# Tuning a minibinder against a phage tail assembly protein

The target was a phage tail assembly protein from Gammaproteobacteria, or possibly one domain of it. The site was a mostly helical, largely hydrophobic surface bordered by loops.

Target sequence: MNQTDTDTAAAAPQRDPHAFTLEQPINRGDMTISVVKLRKPNVEATRGLQLATLAQMDVDQLTKLLPRISTPALTEHDVAQLDVADLLKAGGIVLGFLFPKAAGDLQSLSA

The starting design was a 91-residue minibinder: SQKEKIVSAAEFFIEIILESDDVELTIAFDNGVRALSQFIKSKEEQKELFREIKELLDEYEEDEEESLSDSARKMLAAIKKMLDKMEKELN

Predicted structure:
């Protein structure tokens, strides 16, 4: 029996805002990567990166970051082979993690 | 085409900008669009890229006239101004 078909509108496959479909799938022998999910980076994932430069959509910084936070895990070579449109999508997700939504005075004070 | 792929990715990014309501993302967006436009070989197609993104922003403003915050309106206006500047630089 379906438990909550009418619960959240469009709860289905659009549910993962931190995933994007590659313009060109990546082939890994007998598997193909078509969808990549990014997680919010922790301090360890940003090690050795220039965060101010990353915040400006720097390609080199993104190429170093994405392998650390992607699922399936991408290599730097994989990232270097992405369509540039895919890099723009990935950059948007990453920067959305770095610049979270402001919501009132308490969050403004903590910034 | 590469232009169409970039326009689609820009729409994806704009939705993130509107959800975050943070002006820093508009700066990153403008930087990204400028950098990626270099992968479009024709200057005419580059101009079309900037115009198509502007049209997306105009549609958001028209469709969301009552629900857009003042901050969101300023962000969209700032992006449109930069896109106009990028287009003029190609002339």
């Amino acid at each position: 029996m379906n438990q909550t078909d009418t619960d959240t509108a469009a709860a289905a496959p659009q549910r993962d805002p931190h995933a994007f479909t590659l313009e060109q799938p990546i082939n890994r022998g007998d598997m193909t990567i078509s969808v990549v999910k990014l997680r919010k980076p922790n301090v360890e994932a940003t090690r050795g990166l220039q965060l101010a430069t990353l915040a400006q959509m720097d390609v080199d910084q993104l190429t170093k970051l994405l392998p650390r936070i992607s699922t399936p895990a991408l290599t730097e070579h994989d990232v270097a082979q992405l369509d540039v449109a895919d890099l723009l999508k990935a950059g948007g997700i990453v920067l959305g993690f770095l610049f979270p939504k402001a919501a009132g005075d308490l969050q403004s004070l903590s910034a | 085409s590469q232009k169409e792929k970039i326009v689609s990715a820009a729409e994806f990014f704009i939705e993130i900008i509107l959800e975050s309501d943070d002006v820093e993302l508009t700066i990153a967006f403008d930087n990204g669009v400028r950098a990626l436009s270099q992968f479009i070989k024709s200057k005419e197609e580059q101009k079309e890229l900037f115009r198509e993104i502007k049209e997306l922003l105009d549609e958001y403003e028209e469709d969301e006239e009552e629900s857009l915050s003042d901050s969101a309106r300023k962000m969209l206006a700032a992006i449109k101004k930069m896109l106009d500047k990028m287009e003029k630089e190609l002339n």

Every structure and every effect on binding here came from computational prediction, with nothing measured in the lab. Each candidate was made from the running best and compared with it.

## 1. Phe13→Leu

Binder Phe13, in helix 1, rested against target Met57, Leu88 and Gly92. For the Phe13→Leu variant, predicted affinity fell sharply. No reliable bound arrangement emerged. Glycine leaves a hollow on a helix, and leucine may have been too short to fill the one at target Gly92.

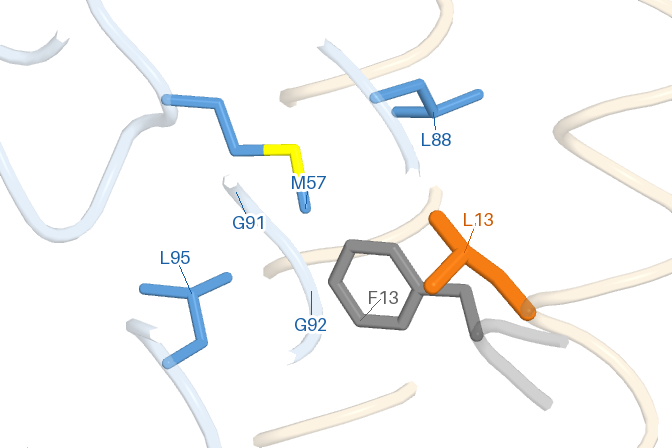
Phe13→Leu, with the old side chain in gray, the new one in orange, and target residues including Met57, Leu88 and Gly92 in blue. Here and below, any dashes link polar atoms that lie close in one sampled model; the text goes by what most predictions agree on, which may be fewer bonds.

## 2. Ala28→Leu

In helix 2, binder Ala28 touched target Leu95. Ala28→Leu was predicted to impair binding severely. The binder could not be placed with confidence, perhaps because there was too little room for a branched side chain.

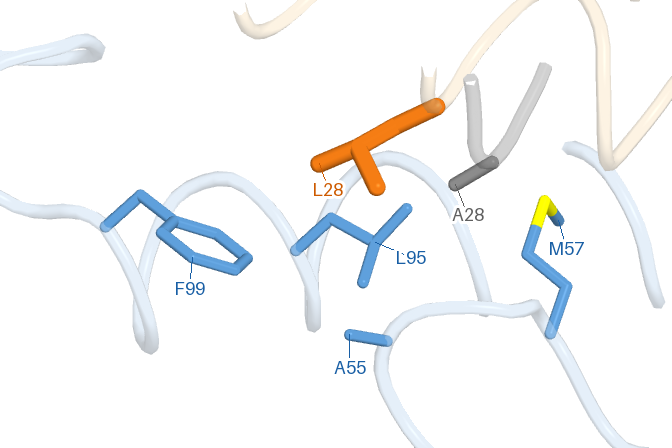
Ala28→Leu beside target Ala55, Met57, Leu95 and Phe99.

## 3. Ile16→Leu + Leu25→Tyr

Binder Ile16, in helix 1, met target Gly92 and Ile93, while Leu25, in helix 2, met target Leu95 and Phe99. This variant was dropped, as it was modelled to bind far worse. Its position on the target was uncertain. Either the shifted branching or the larger ring could have spoiled the fit.

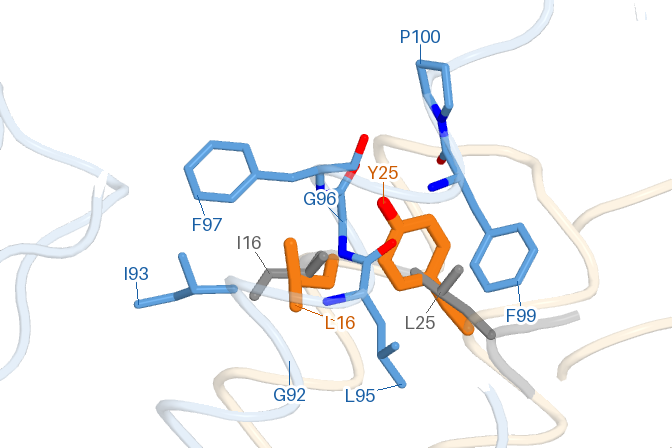
Ile16→Leu + Leu25→Tyr laid onto the earlier design's pose, near target Gly92, Ile93, Leu95 and Phe99.

## 4. Asp22→Asn

Binder Asp22, in the loop between helices 1 and 2, leaned on target Phe99. Asp22→Asn gave a better predicted binder and became the running best. Asparagine kept the same contact. Its shape is nearly that of aspartate, so the gain may have come from removing a charge beside a hydrophobic ring.

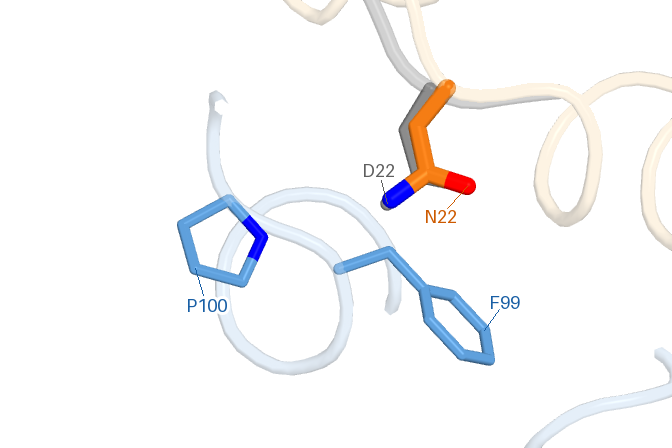
Asp22→Asn beside target Phe99 and Pro100.

## 5. Ala28→Gly

In the new running best, binder Ala28 only grazed target Ala55, Met57 and Leu95. With Ala28→Gly, computed affinity improved, and the substitution was carried forward. Glycine brushed the same residues plus Gln56, which hardly explained the gain. Given the leucine result, less bulk may have let helix 2 settle more comfortably.

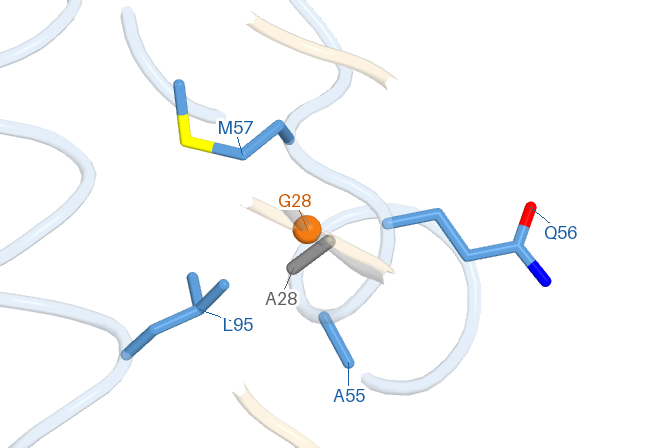
Ala28→Gly facing target Ala55, Gln56, Met57 and Leu95.

## 6. Lys5→Arg + Leu36→Arg

Binder Lys5, in helix 1, touched target Glu23 and formed a salt bridge with Asp83. Binder Leu36, in helix 2, sat against target Val84 and Leu88. Together, the substitutions were expected to weaken binding greatly. No convincing complex formed. Placing a charge against two hydrophobic residues seemed the likelier cause, though this pair alone could not show it.

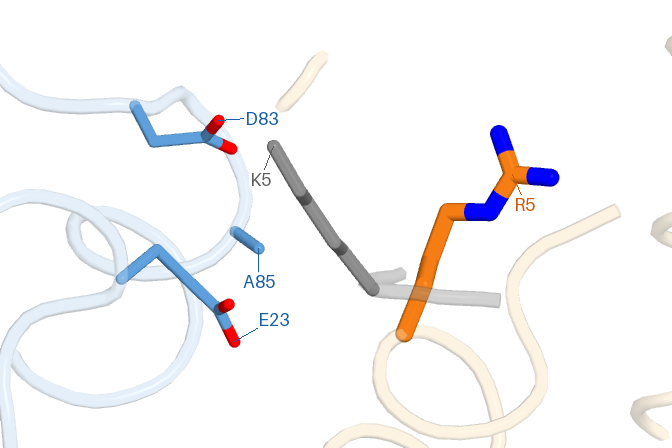
Lys5→Arg laid onto the earlier design's pose, near target Glu23, Asp83 and Ala85.

## 7. Ser20→Lys + Leu36→Ile

Binder Ser20, in helix 1, skimmed the target loop from Phe99 to Ala102, and binder Leu36 covered target Val84 and Leu88. The variant was a keeper, predicted to bind better, and became the running best. Lys20 lay against target Gly96 and Pro100, while Ile36 retained leucine's partners. Lysine's longer reach plausibly helped, but neither substitution was tested alone.

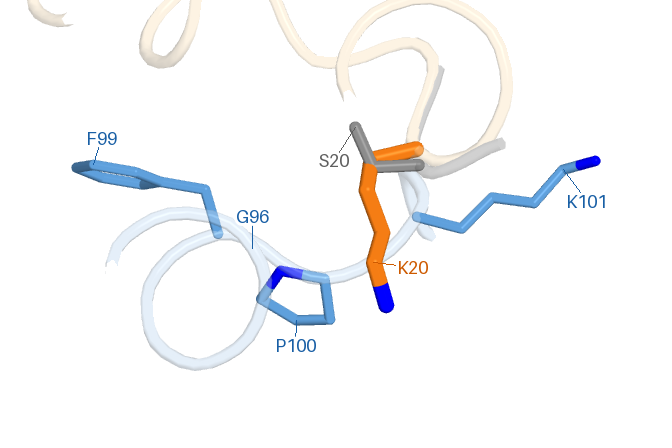
Ser20→Lys alongside target Gly96, Phe99, Pro100 and Lys101.

## 8. Gln2→Arg + Gly28→Tyr

Binder Gln2, early in helix 1, hydrogen-bonded to target Asp83, and binder Gly28 lightly touched target Ala55, Gln56, Met57 and Leu95. The computed verdict: a much worse binder. Arg2 found no stable partner, while Tyr28 pressed against target Ala55, Leu95 and Phe99. Binder Phe13, Lys20 and Asn22 lost their packing on target Met57, Pro100 and Phe99, respectively, suggesting that the ring wedged the surfaces apart.

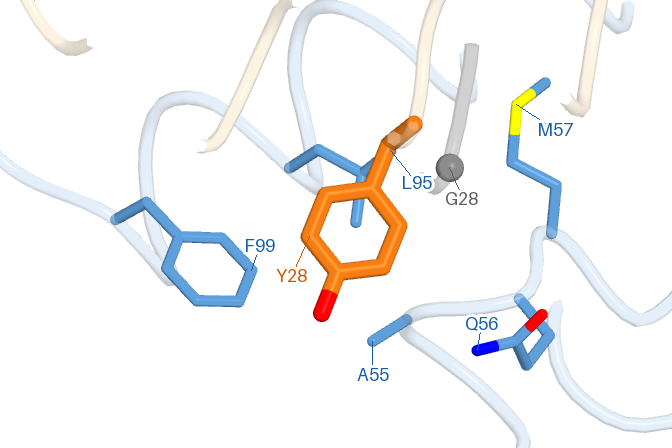
Gly28→Tyr among target residues including Ala55, Leu95 and Phe99.

## 9. Phe13→Met + Asn22→Phe

Binder Phe13 contacted target Met57, Leu88 and Gly92. Binder Asn22 touched target Phe99 and by now also hydrogen-bonded to the backbone of Pro100. For this variant, modelled affinity declined steeply. Met13 kept the same neighbors and Phe22 met target Phe99, Pro100 and Ala102, but the hydrogen bond vanished and binder Lys20 left Pro100. Those losses, or the missing ring at position 13, may have outweighed the added packing.

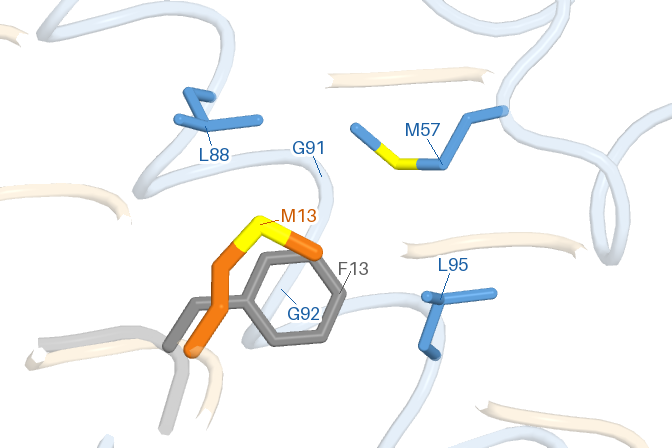
Phe13→Met with target residues including Met57, Leu88 and Gly92.

## 10. Ala9→Gln

Binder Ala9, in helix 1, nestled among target Ala85, Leu88 and Lys89. Ala9→Gln was predicted to hurt binding badly. The binder docked differently, with Gln9 just brushing target Gln56. The original niche was probably too tight for glutamine.

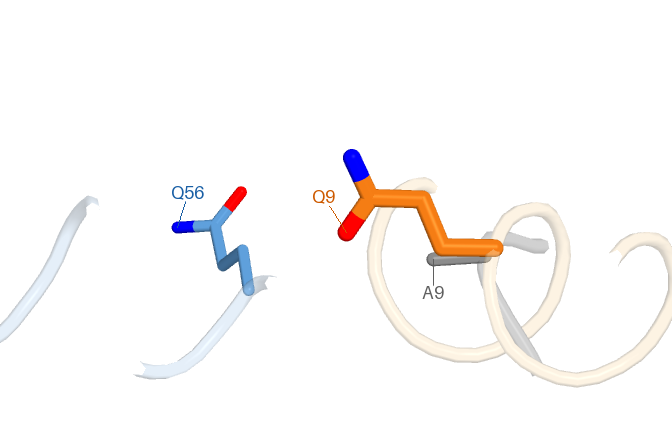
Ala9→Gln near target Gln56, with the old binder laid onto the new pose.

## 11. Phe13→Ser

The ring of binder Phe13 spanned target Met57, Leu88 and Gly92. The Phe13→Ser variant was discarded, with far weaker binding expected. It had no dependable docking position. A small polar side chain presumably left this hydrophobic patch uncovered.

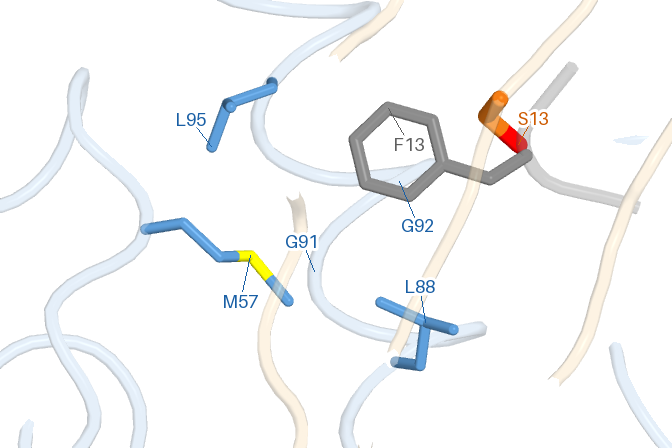
Phe13→Ser laid onto the earlier design's pose, near target Met57, Leu88 and Gly92.

## 12. Ala9→Met + Lys20→Asp

Binder Ala9 fitted against target Ala85, Leu88 and Lys89, and binder Lys20 against target Gly96 and Pro100. The prediction for the pair: a far poorer binder. No trustworthy complex resulted. Crowding at position 9, a short acid at position 20, or both could have been responsible.

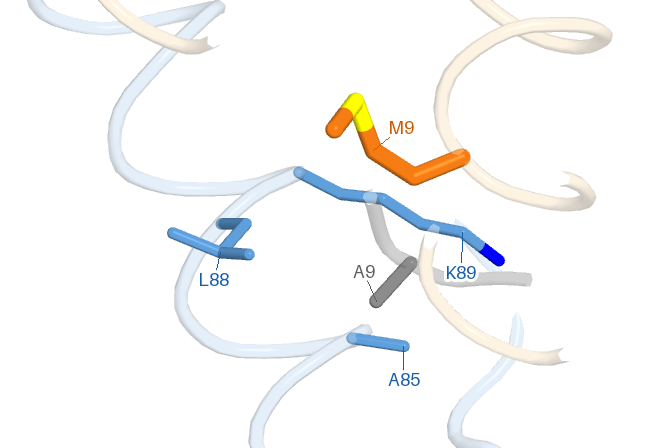
Ala9→Met beside target Ala85, Leu88 and Lys89.

## 13. Ala9→Gly + Lys20→Glu

The same binder residues changed again: Ala9, facing target Ala85, Leu88 and Lys89, and Lys20, facing target Gly96 and Pro100. Computed affinity dropped heavily. The binding geometry was unresolved. Glycine removes a packing methyl group and can destabilize a helix, while glutamate may suit the partly negative end of a target helix poorly. Their effects could not be separated.

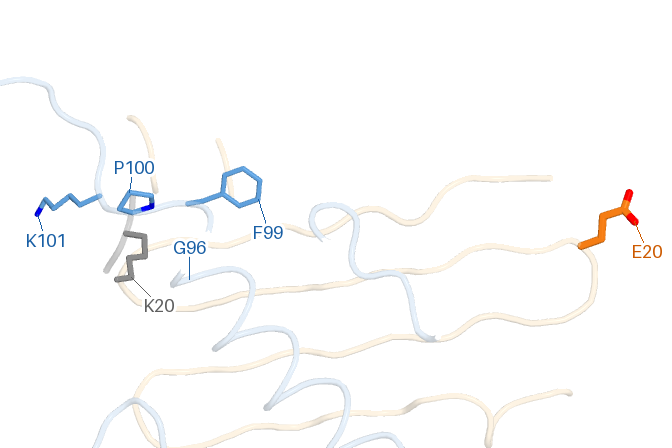
Lys20→Glu laid onto the earlier design's pose, near target Gly96, Phe99, Pro100 and Lys101.

## 14. Lys5→Arg

Binder Lys5 lay against target Glu23 and paired its charge with Asp83. Lys5→Arg made essentially no difference to predicted binding, so the running best kept lysine. Arginine preserved both interactions and added packing on Asp83, although binder Gln2 lost its hydrogen bond there. This pointed to Leu36→Arg as the likely problem in candidate 6.

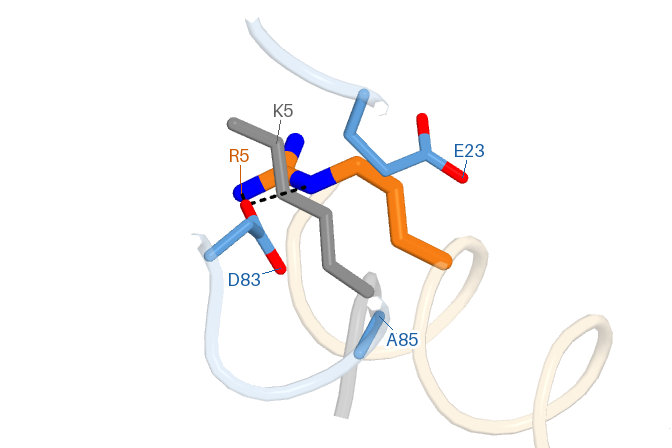
Lys5→Arg beside target Glu23, Asp83 and Ala85.

## 15. Ala9→Met

The methyl group of binder Ala9 tucked between target Ala85, Leu88 and Lys89. The Ala9→Met variant was set aside, as it was modelled to bind much worse. No clear bound arrangement appeared. As with glutamine, bulk was the likely cause, and this substitution alone could have accounted for candidate 12.

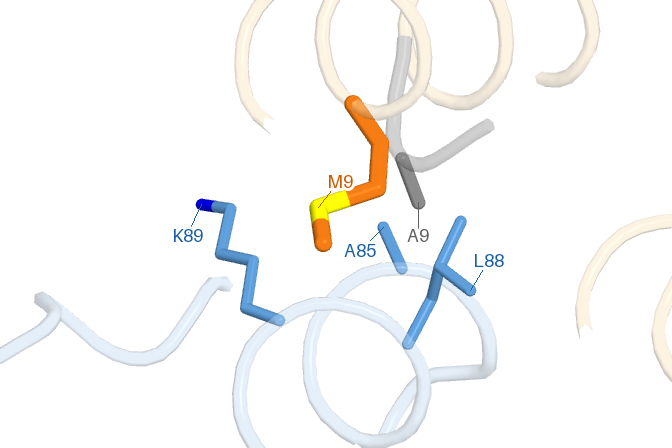
Ala9→Met facing target Ala85, Leu88 and Lys89.

## 16. Gly32→Asn

Binder Gly32, in helix 2, made only glancing contact with target Met57 and Leu88. Gly32→Asn: a far worse binder in the prediction. Asn32 packed against both, and binder Phe13 and Leu25 gained contacts with target Leu95 and Gly96, respectively. However, Phe13 lost target Met57, and binder Asn31 lost its hydrogen bond to the backbone of target Gln56. The added side chain may have nudged the helices out of position.

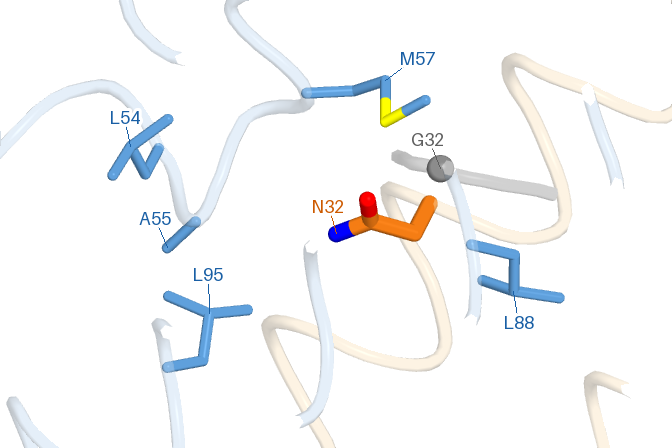
Gly32→Asn among target residues including Met57, Leu88 and Leu95.

## What this target wants from a binder

The overall best was candidate 7, carrying Ser20→Lys + Asp22→Asn + Ala28→Gly + Leu36→Ile. It was predicted to bind far better than the starting design, through a confidently modelled interface.

Final sequence: SQKEKIVSAAEFFIEIILEKDNVELTIGFDNGVRAISQFIKSKEEQKELFREIKELLDEYEEDEEESLSDSARKMLAAIKKMLDKMEKELN

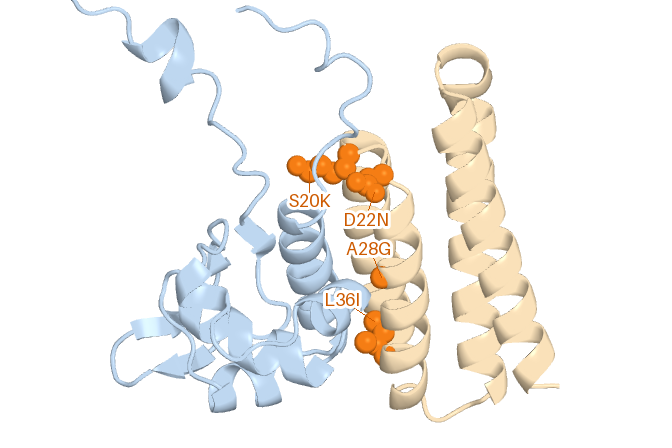
The final complex, with the target in pale blue, the binder in pale orange, and side chains that differ from the start as orange spheres.

The predictions favored a closely fitted hydrophobic face along the target helix from Val84 to Gly96. At its center, the binder did best with alanine at position 9, phenylalanine at 13, and glycine at 28 and 32. Binder Ile6, Phe12, Ile16, Leu25, Ile36 and Phe39 supplied the surrounding packing, though none of those positions was varied alone.

At the edges, the predictions favored polar binder residues: lysine or arginine at position 5 opposite target Asp83, neutral asparagine at 22 beside target Phe99 and Pro100, and possibly lysine at 20. Binder Gln2 and Asn31 added hydrogen bonds.

They disfavored extra bulk at binder positions 9, 28 and 32, losing the ring at 13, and probably a charge at 36. Several candidates gained contacts yet lost predicted affinity, so a larger side chain was worth considering only where the target left room for it.